The binder covered a largely helical surface of TorD, a molecular chaperone from Pseudomonadota, where nonpolar patches lay among charged side chains and an acidic loop.

Target sequence: MNTMTVTLADVAEWLSAQFLAPPDAAMVEAARSVRGQLLLAQMGALLDRPDEMGRLRSLLSADAVPVVVQGLQRSHVALFEGIFRNRSVAPYASVWDGTGRLFGPAVERMQRLLHDLDIRLDEGFHEPPDHLGVQLLALAEALRQPQAARVARVLDELAWTERFAAALGRLDGDGYFGVAARLLPPLLERAGQAVQQAALAQQDAQRAIVCTPGQVQQDASALPACDMQAQVA

Starting nanobody: QVQLVETGGGLVQPGGSLRLSCTASGFTLSTYSMTWYRQAPGKQRELVAVIWPLFESTNYTDSVRGRFTISRDNTKNMVYLQMNSLKPEDTAVYYCNVLLRSSWGQGTQVTVSS

Here is the predicted structure of the unmutated complex.
């Protein structure tokens, strides 16, 4: 009866957590449970990536929980916190926007976007606004608070992640974070489809409202301007 | 309208325990990252604990790790913070919130007397 349906926002928030910090024992234990397996399968189906999700499920079940957790912690540090660029992949938009340095223009754009979403990074949160995890939380927020126009802004700020995912895949292969990153392109694609659907619905509603005598219409046909509502119903 | 109401604060001796509760209304908390923050007098608000959705993984600021436990009860739409081995430096107003959101309730005062 009480079946929870996974949404794109849920996937974005889950992926955010994976890149902000390595999965802990509670997450690994939960993922092994019947409910956890169903949730992971739903995420894979939602993104049309059942093979990638199957690989993540296999990795989370590969050994005793403490061994899996320790391996994920080591991998996370090595991949995202290393100082050797040939062995790590920086999860910050500024690094990928052409400068190769932290604290680029993406930071300022994200500060404005987070402000518009009513999201504030506290002192206890040590990642800059252009960190992948922060951008994915912004995406989740935008998807949950029917702010379709702001979803497009967040998707623009995430455009670098296709290159990030490719680079991480070359370095980590079928490892946990390499596979998790392969979920980013389909997530962004599906979020973009949701924006397109919301924009079409808003356009149809606006046509119904704007059908007022004497108003300049953006249409090529004067007659449909007052009847556009009938085609949407 | 999202509303979060914190309860369970009070006066406690060092080494004591308290359990804070956060009741959510206007949304279903099971799909959001939920947090506890605290603000001591004259200091900036700091993140104390987070619990993520779906798999309920948790994280803590270093000063409370091993002493504090965040949990939730999705059937009651509530989040909890179990605080053990309390120290005077834990004295603060405690707030629950959705991760990274800036809208705050009134919080609940925790005072650990030295």
């Amino acid at each position: 009866m009480n079946t929870m349906t996974v949404t794109l926002a849920d996937v974005a928030e889950w992926l955010s957590a994976q890149f902000l910090a390595p999965p802990d024992a509670a997450m690994v234990e939960a993922a092994r449970s019947v409910r956890g397996q169903l949730l992971l399968a739903q995420m894979g189906a939602l993104l049309d990536r059942p093979d990638e999700m199957g690989r993540l499920r296999s990795l989370l079940s590969a050994d005793a929980v403490p061994v899996v957790v320790q391996g994920l912690q080591r991998s996370h540090v090595a991949l995202f916190e290393g100082i050797f660029r040939n062995r790590s992949v920086a999860p910050y938009a500024s690094v990928w926007d052409g400068t190769g340095r932290l604290f680029g223009p993406a930071v300022e754009r994200m500060q404005r976007l987070l402000h518009d979403l009513d999201i504030r990074l506290d002192e206890g949160f040590h990642e800059p606004p252009d960190h992948l995890g922060v951008q994915l939380l912004a995406l989740a927020e935008a998807l949950r608070q029917p702010q379709a126009a702001r979803v497009a802004r967040v998707l623009d700020e995430l455009a670098w992640t296709e290159r990030f995912a490719a680079a991480l895949g070359r370095l980590d292969g079928d490892g946990y974070f390499g596979v998790a990153a392969r979920l980013l392109p389909p997530l962004l694609e599906r979020a973009g489809q949701a924006v397109q659907q919301a924009a079409l619905a808003q356009q149809d509603a606006q046509r119904a409202i704007v059908c007022t005598p004497g108003q300049v219409q953006q249409d090529a046909s004067a007659l449909p301007a007052c009847d556009m509502q009938a085609q949407v119903a | 309208q999202v509303q979060l109401v914190e309860t369970g604060g009070g006066l406690v001796q060092p080494g004591g325990s308290l359990r804070l509760s956060c009741t959510a209304s206007g949304f279903t908390l099971s799909t959001y990252s939920m947090t506890w923050y605290r603000q001591a007098p004259g200091k900036q608000r700091e993140l104390v604990a987070v619990i993520w959705p779906l798999f309920e993984s948790t994280n803590y600021t270093d000063s409370v790790r091993g002493r504090f436990t965040i949990s939730r009860d999705n059937t009651k739409n509530m989040v909890y913070l179990q605080m053990n081995s309390l120290k005077p430096e834990d004295t603060a107003v405690y707030y629950c919130n959705v991760l990274l959101r800036s809208s705050w309730g009134q919080g609940t005062q925790v005072t650990v007397s030295s």

Residues were numbered sequentially along each chain, without an antibody numbering scheme. Initially, the binder's CDR1 met target Glu13 and Arg144, CDR2 covered the patch around Trp14 and Leu39, and CDR3 lay against Asp118 to Leu121, Leu137 and Glu141. All structures and outcomes were computed, and none was confirmed by experiment. Each candidate was compared with its parent, the best design up to that point.

## Candidate 1

The p.Tyr32Phe and p.Leu99Phe variant was predicted to bind more weakly than the parent. Binder Tyr32 had rested against target Arg144, and Leu99 against target Leu137. The candidate could not be placed reliably, so the effects of the missing hydroxyl and the added bulk remained unresolved. Both substitutions were dropped.

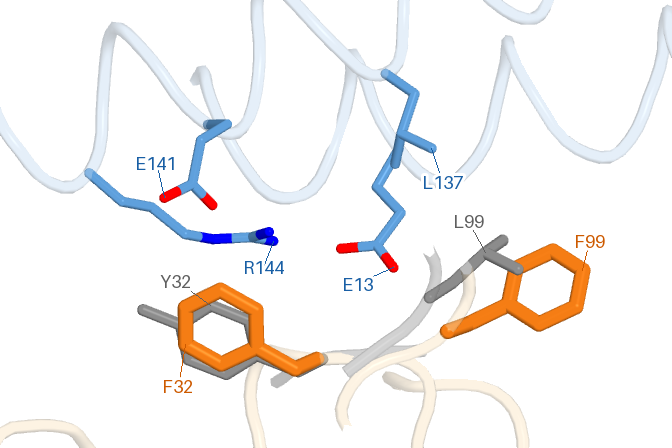
Substitutions p.Tyr32Phe and p.Leu99Phe near target Leu137 and Arg144, with old side chains gray, new ones orange and target residues blue. In every panel, a dashed line is a polar contact in that particular model; some don't hold up in repeat predictions, and the text doesn't count them.

## Candidate 2

In CDR3, p.Leu100Tyr was a predicted gain for binding. Leucine had touched target Ile119, Leu121 and Leu137. In a shifted pose, tyrosine reached target Leu20 and Phe125, and its backbone hydrogen bond moved from Arg120 to Asp122. The larger ring probably suited these nonpolar neighbors, although binder Glu56 also gained a salt bridge to target Arg35. This became the parent.

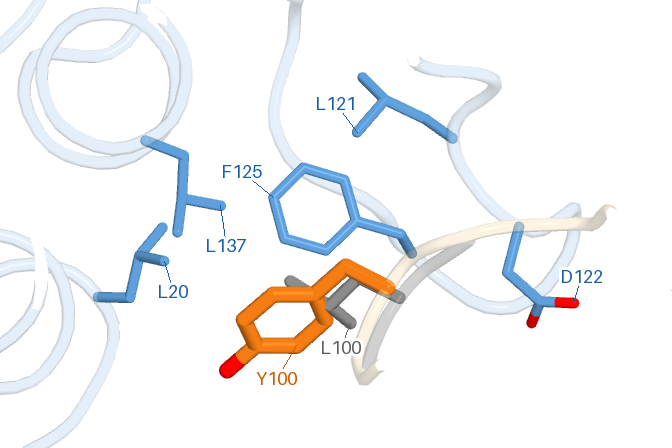
Substitution p.Leu100Tyr near target Leu20, Asp122 and Phe125, with the old binder laid onto the new pose.

## Candidate 3

Introducing p.Arg101Asp gave much looser modelled binding. Binder Arg101 had formed a salt bridge with target Glu141, and the variant had no dependable pose. Reversing the charge presumably replaced attraction with repulsion. Arginine stayed.

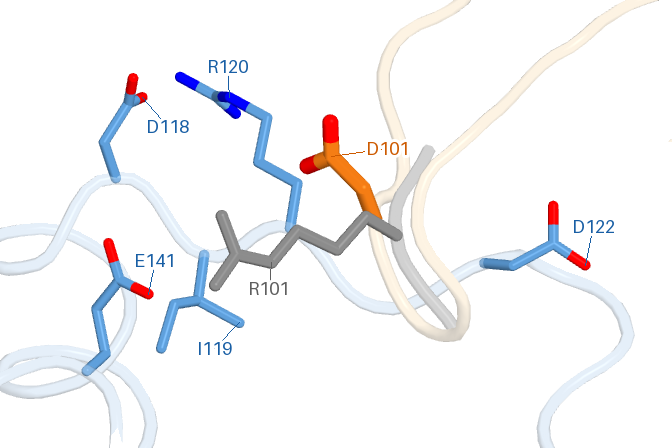
Substitution p.Arg101Asp near target Asp118 and Glu141, with the variant laid onto the earlier pose.

## Candidate 4

Set against the parent, the p.Ser57Gly and p.Arg101Ser variant was a far weaker predicted binder and was discarded. No trustworthy pose emerged. Binder Ser57 had only grazed target Ala26, Met27 and Ala30, so losing the salt bridge to Glu141 seemed the likelier cause, though glycine might also have loosened CDR2.

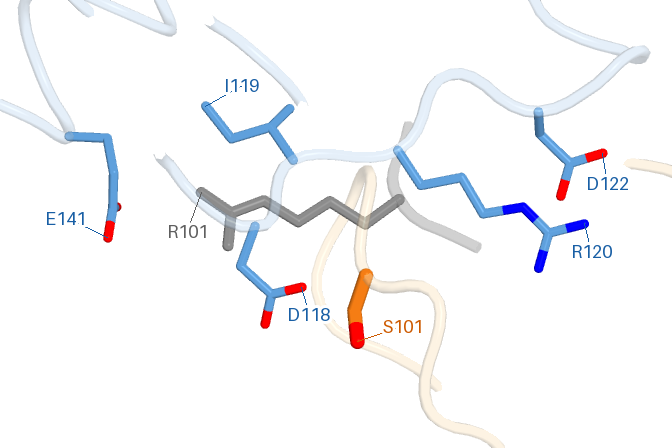
Substitution p.Arg101Ser near target Asp118 and Glu141.

## Candidate 5

Together, p.Thr31Asp and p.Pro53Lys were a large computed gain. Binder Pro53 had brushed target Glu13, whereas lysine, in a shifted pose, lay against Met4 and Asp10 and formed a salt bridge with the latter. Binder position 31 lost its backbone hydrogen bond to target Arg144 and kept only slight contact. The new charge pair was the more plausible contributor, but neither substitution was tested alone. Both were carried forward.

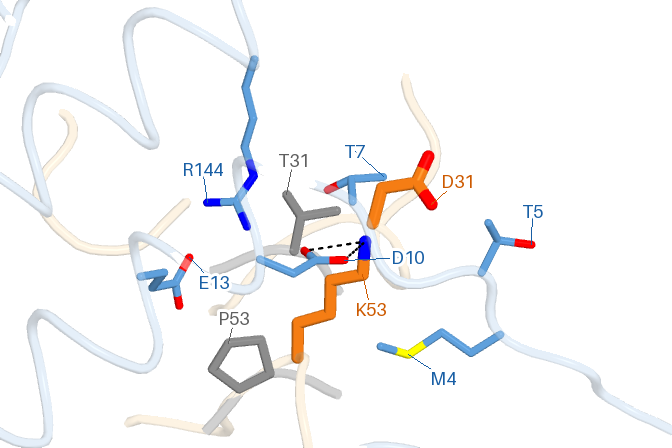
Substitutions p.Pro53Lys and p.Thr31Asp near target Met4, Asp10 and Arg144.

## Candidate 6

With p.Phe55Tyr and p.Ser57Lys, predicted binding loosened. Binder Tyr55 kept phenylalanine's nonpolar neighbors and added hydrogen bonds to the target backbone at Gly36 and Leu40. Lys57 left target Ala26 for Ala17, Pro23 and Met27, bonding to the backbone of Ala21 and Pro22. The pose shifted, and binder Tyr32 lost target Arg144. The contacts did not clearly explain the decline, though burying polar groups can cost more than their hydrogen bonds repay. The parent was retained.

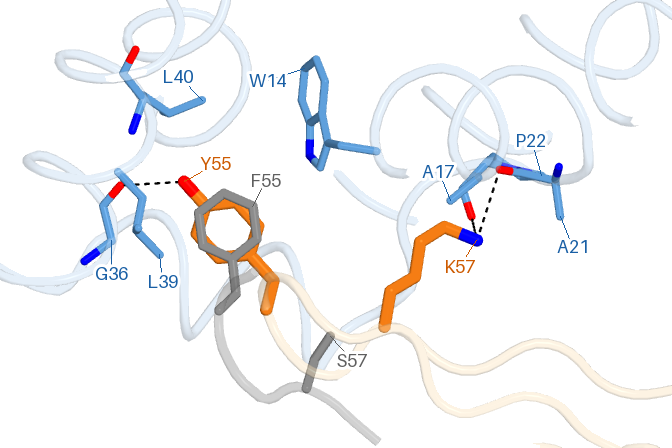
Substitutions p.Phe55Tyr and p.Ser57Lys near target Ala21, Pro22, Gly36 and Leu40.

## Candidate 7

The variant carrying p.Ser57Thr and p.Ser103Gly was a stronger predicted binder and became the parent. Threonine touched target Ala26 as serine had, while CDR3 position 103 gave up its hydrogen bond to target Asp118. These contacts offered no obvious explanation. CDR2 may have settled more closely, since binder Leu54 gained contacts with target Asp10 and Arg35, and Phe55 with Met27.

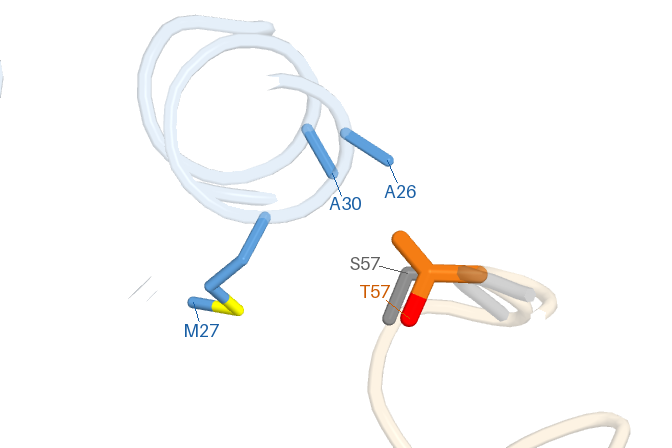
Substitution p.Ser57Thr near target Ala26, Met27 and Ala30.

## Candidate 8

On its own, p.Lys53Phe was a large loss for modelled binding. The ring lay against target Asp10, Glu13 and Trp14 but could not replace lysine's salt bridge to Asp10. Binder Ser33 also lost its hydrogen bond to Glu13. This acidic spot apparently preferred positive charge to aromatic bulk, and lysine was kept.

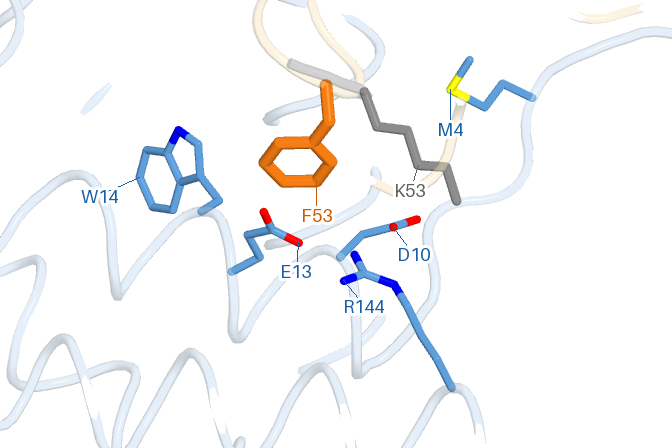
Substitution p.Lys53Phe near target Asp10, Glu13 and Trp14.

## Candidate 9

Introducing p.Leu54Ile and p.Thr57Tyr tightened predicted binding. Binder Ile54 kept target Asp10, Trp14 and Met43 and added Met4, while losing the backbone hydrogen bond to Arg35. Tyr57 spread beyond target Ala26 onto Met27 and Ala30. As the pose shifted, binder Tyr32 gained a hydrogen bond to target Glu141. Broader nonpolar coverage probably helped, although the credit could not be divided. Both substitutions entered the parent.

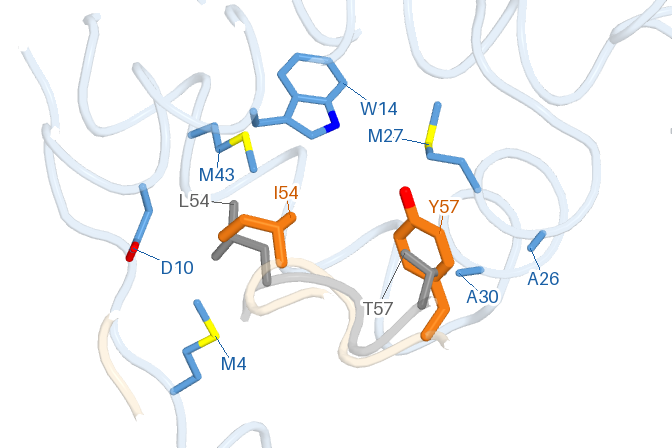
Substitutions p.Leu54Ile and p.Thr57Tyr near target Met4, Trp14, Met27 and Ala30.

## Candidate 10

The p.Asn59Arg and p.Tyr100Lys variant was computed to bind far more weakly and was set aside. Binder Asn59 had hydrogen-bonded to target Asp24, and Tyr100 had covered target Leu20, Phe125 and Leu137. The pose became uncertain. A charge in that nonpolar site was a likely liability, but Arg59 could also have contributed.

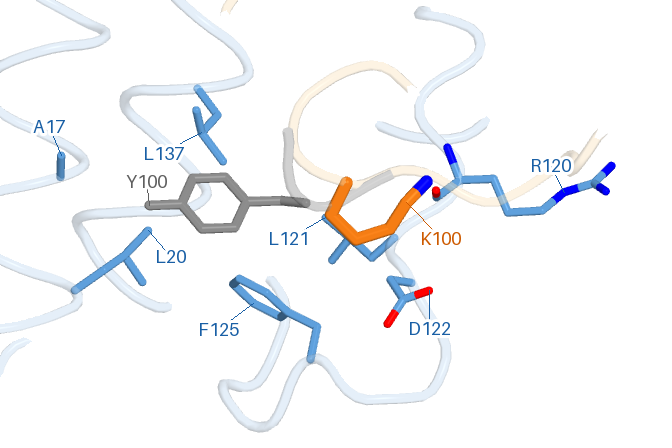
Substitution p.Tyr100Lys near target Leu20, Phe125 and Leu137, with the variant laid onto the earlier pose.

## Candidate 11

Combining p.Arg101Met with p.Ser102Asp was a large predicted loss, and neither was kept. No reliable pose was found. Methionine might have preserved arginine's contact with target Ile119, but not its salt bridge to Glu141. Binder Ser102 had bonded to the backbone of target Arg120 and touched Asp122, which could repel an aspartate.

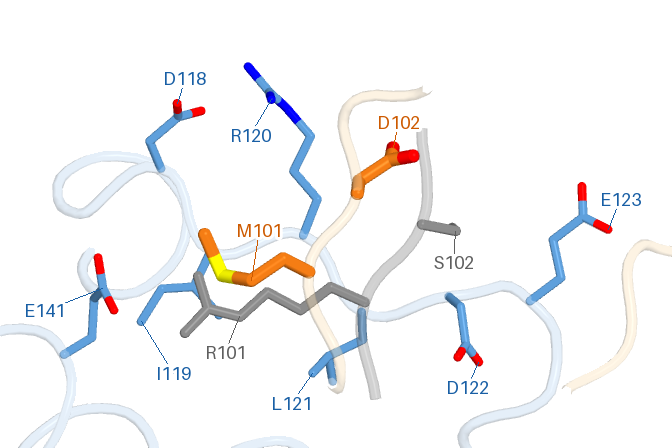
Substitutions p.Arg101Met and p.Ser102Asp near target Ile119, Asp122 and Glu141.

## Candidate 12

With p.Tyr32Glu and p.Ser102Asp, binding was expected to be much looser, and the parent stood. Binder Tyr32 had lain against target Glu141 and Arg144, hydrogen-bonding to the former. The variant lacked a credible pose, perhaps because each substitution put an acid beside a target acid, Glu141 or Asp122.

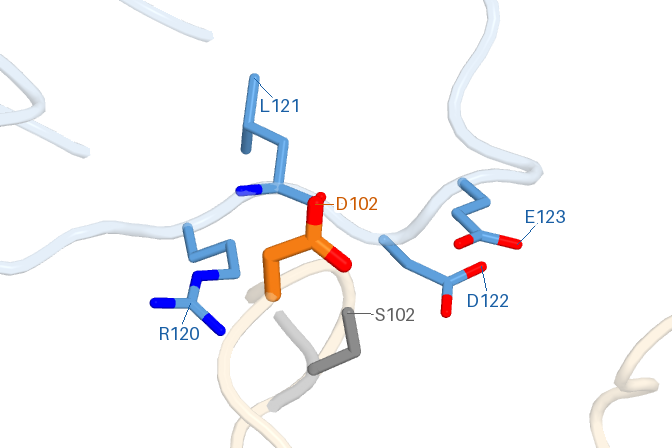
Substitution p.Ser102Asp near target Arg120 and Asp122, with the variant laid onto the earlier pose.

## Candidate 13

The p.Tyr32Phe and p.Tyr100Met variant was a weaker predicted binder and was not retained. Binder Phe32 still touched target Arg144 but, lacking a hydroxyl, lost the bond to Glu141. In a shifted pose, Met100 kept target Leu137 but exchanged Leu20 and Phe125 for Ile119 and Arg120. Its backbone bond returned to Arg120, recalling the original leucine. Either change could have accounted for the decline.

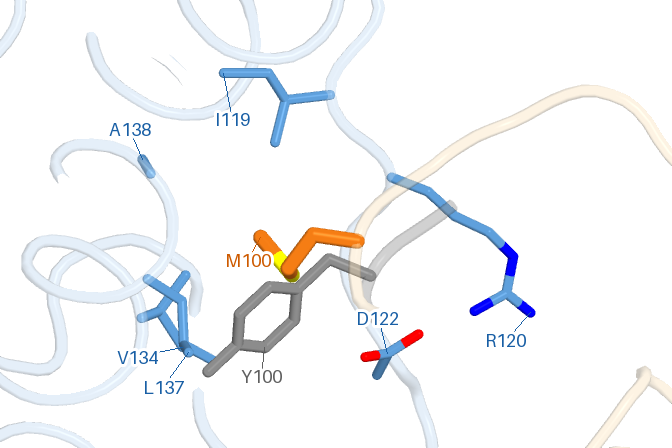
Substitution p.Tyr100Met near target Ile119, Arg120 and Leu137, with the old binder laid onto the new pose.

## Candidate 14

The pairing of p.Tyr57Arg and p.Tyr100Asp was a large modelled loss and was rejected. The variant could not be positioned with confidence. Binder Tyr57 had covered target Ala26, Met27 and Ala30, and Tyr100 had covered Leu20, Phe125 and Leu137. Both nonpolar patches were probably poor hosts for a charge.

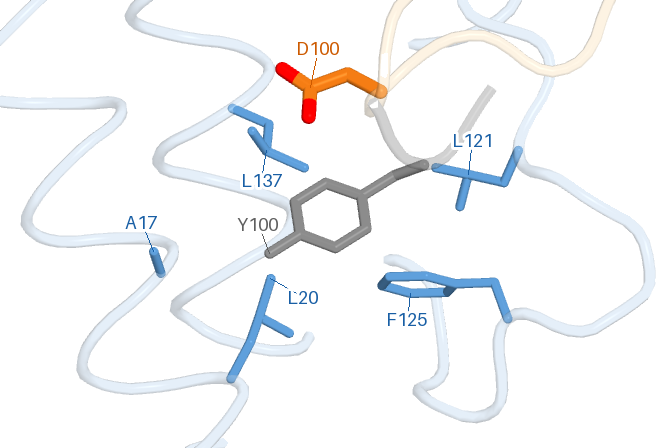
Substitution p.Tyr100Asp near target Leu20, Phe125 and Leu137, with the variant laid onto the earlier pose.

## The resulting design

Candidate 9 was the best overall, with a confidently modelled interface and far stronger predicted binding than the start. It carried p.Thr31Asp, p.Pro53Lys, p.Leu54Ile, p.Ser57Tyr, p.Leu100Tyr and p.Ser103Gly.

Final sequence: QVQLVETGGGLVQPGGSLRLSCTASGFTLSDYSMTWYRQAPGKQRELVAVIWKIFEYTNYTDSVRGRFTISRDNTKNMVYLQMNSLKPEDTAVYYCNVLYRSGWGQGTQVTVSS

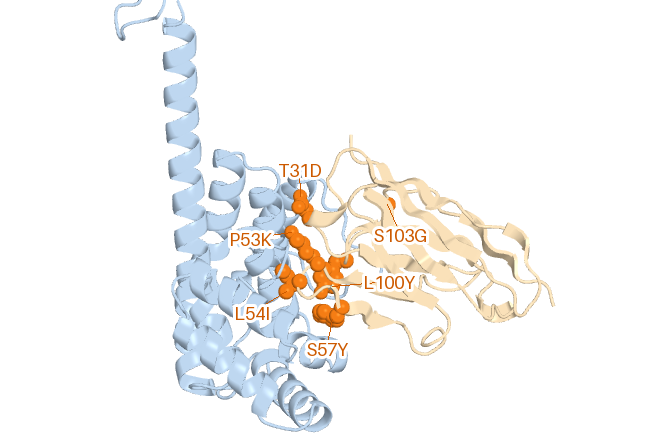
The final complex, with the target pale blue, the binder pale orange and side chains that differ from the start as orange spheres.

The predictions favored positive charges facing the target's acids: binder Lys53 against Asp10 and Arg101 against Glu141. They also favored tyrosine at binder position 100, over target Leu20, Phe125 and Leu137. Single substitutions supported each of these three choices.

Evidence elsewhere came from paired changes. It favored nonpolar or aromatic CDR2 side chains, with Ile54 against target Trp14 and Met43, Phe55 against Leu39 and Leu40, and Tyr57 across Ala26, Met27 and Ala30. It also favored keeping binder Tyr32, whose hydroxyl reached target Glu141, and a small, neutral Ser102 beside target Asp122.

The predictions argued against removing either positive charge, placing acids at binder positions 32, 101 or 102, or putting charges on the nonpolar patches under positions 57 and 100. Extra hydrogen bonds alone did not ensure better predicted binding.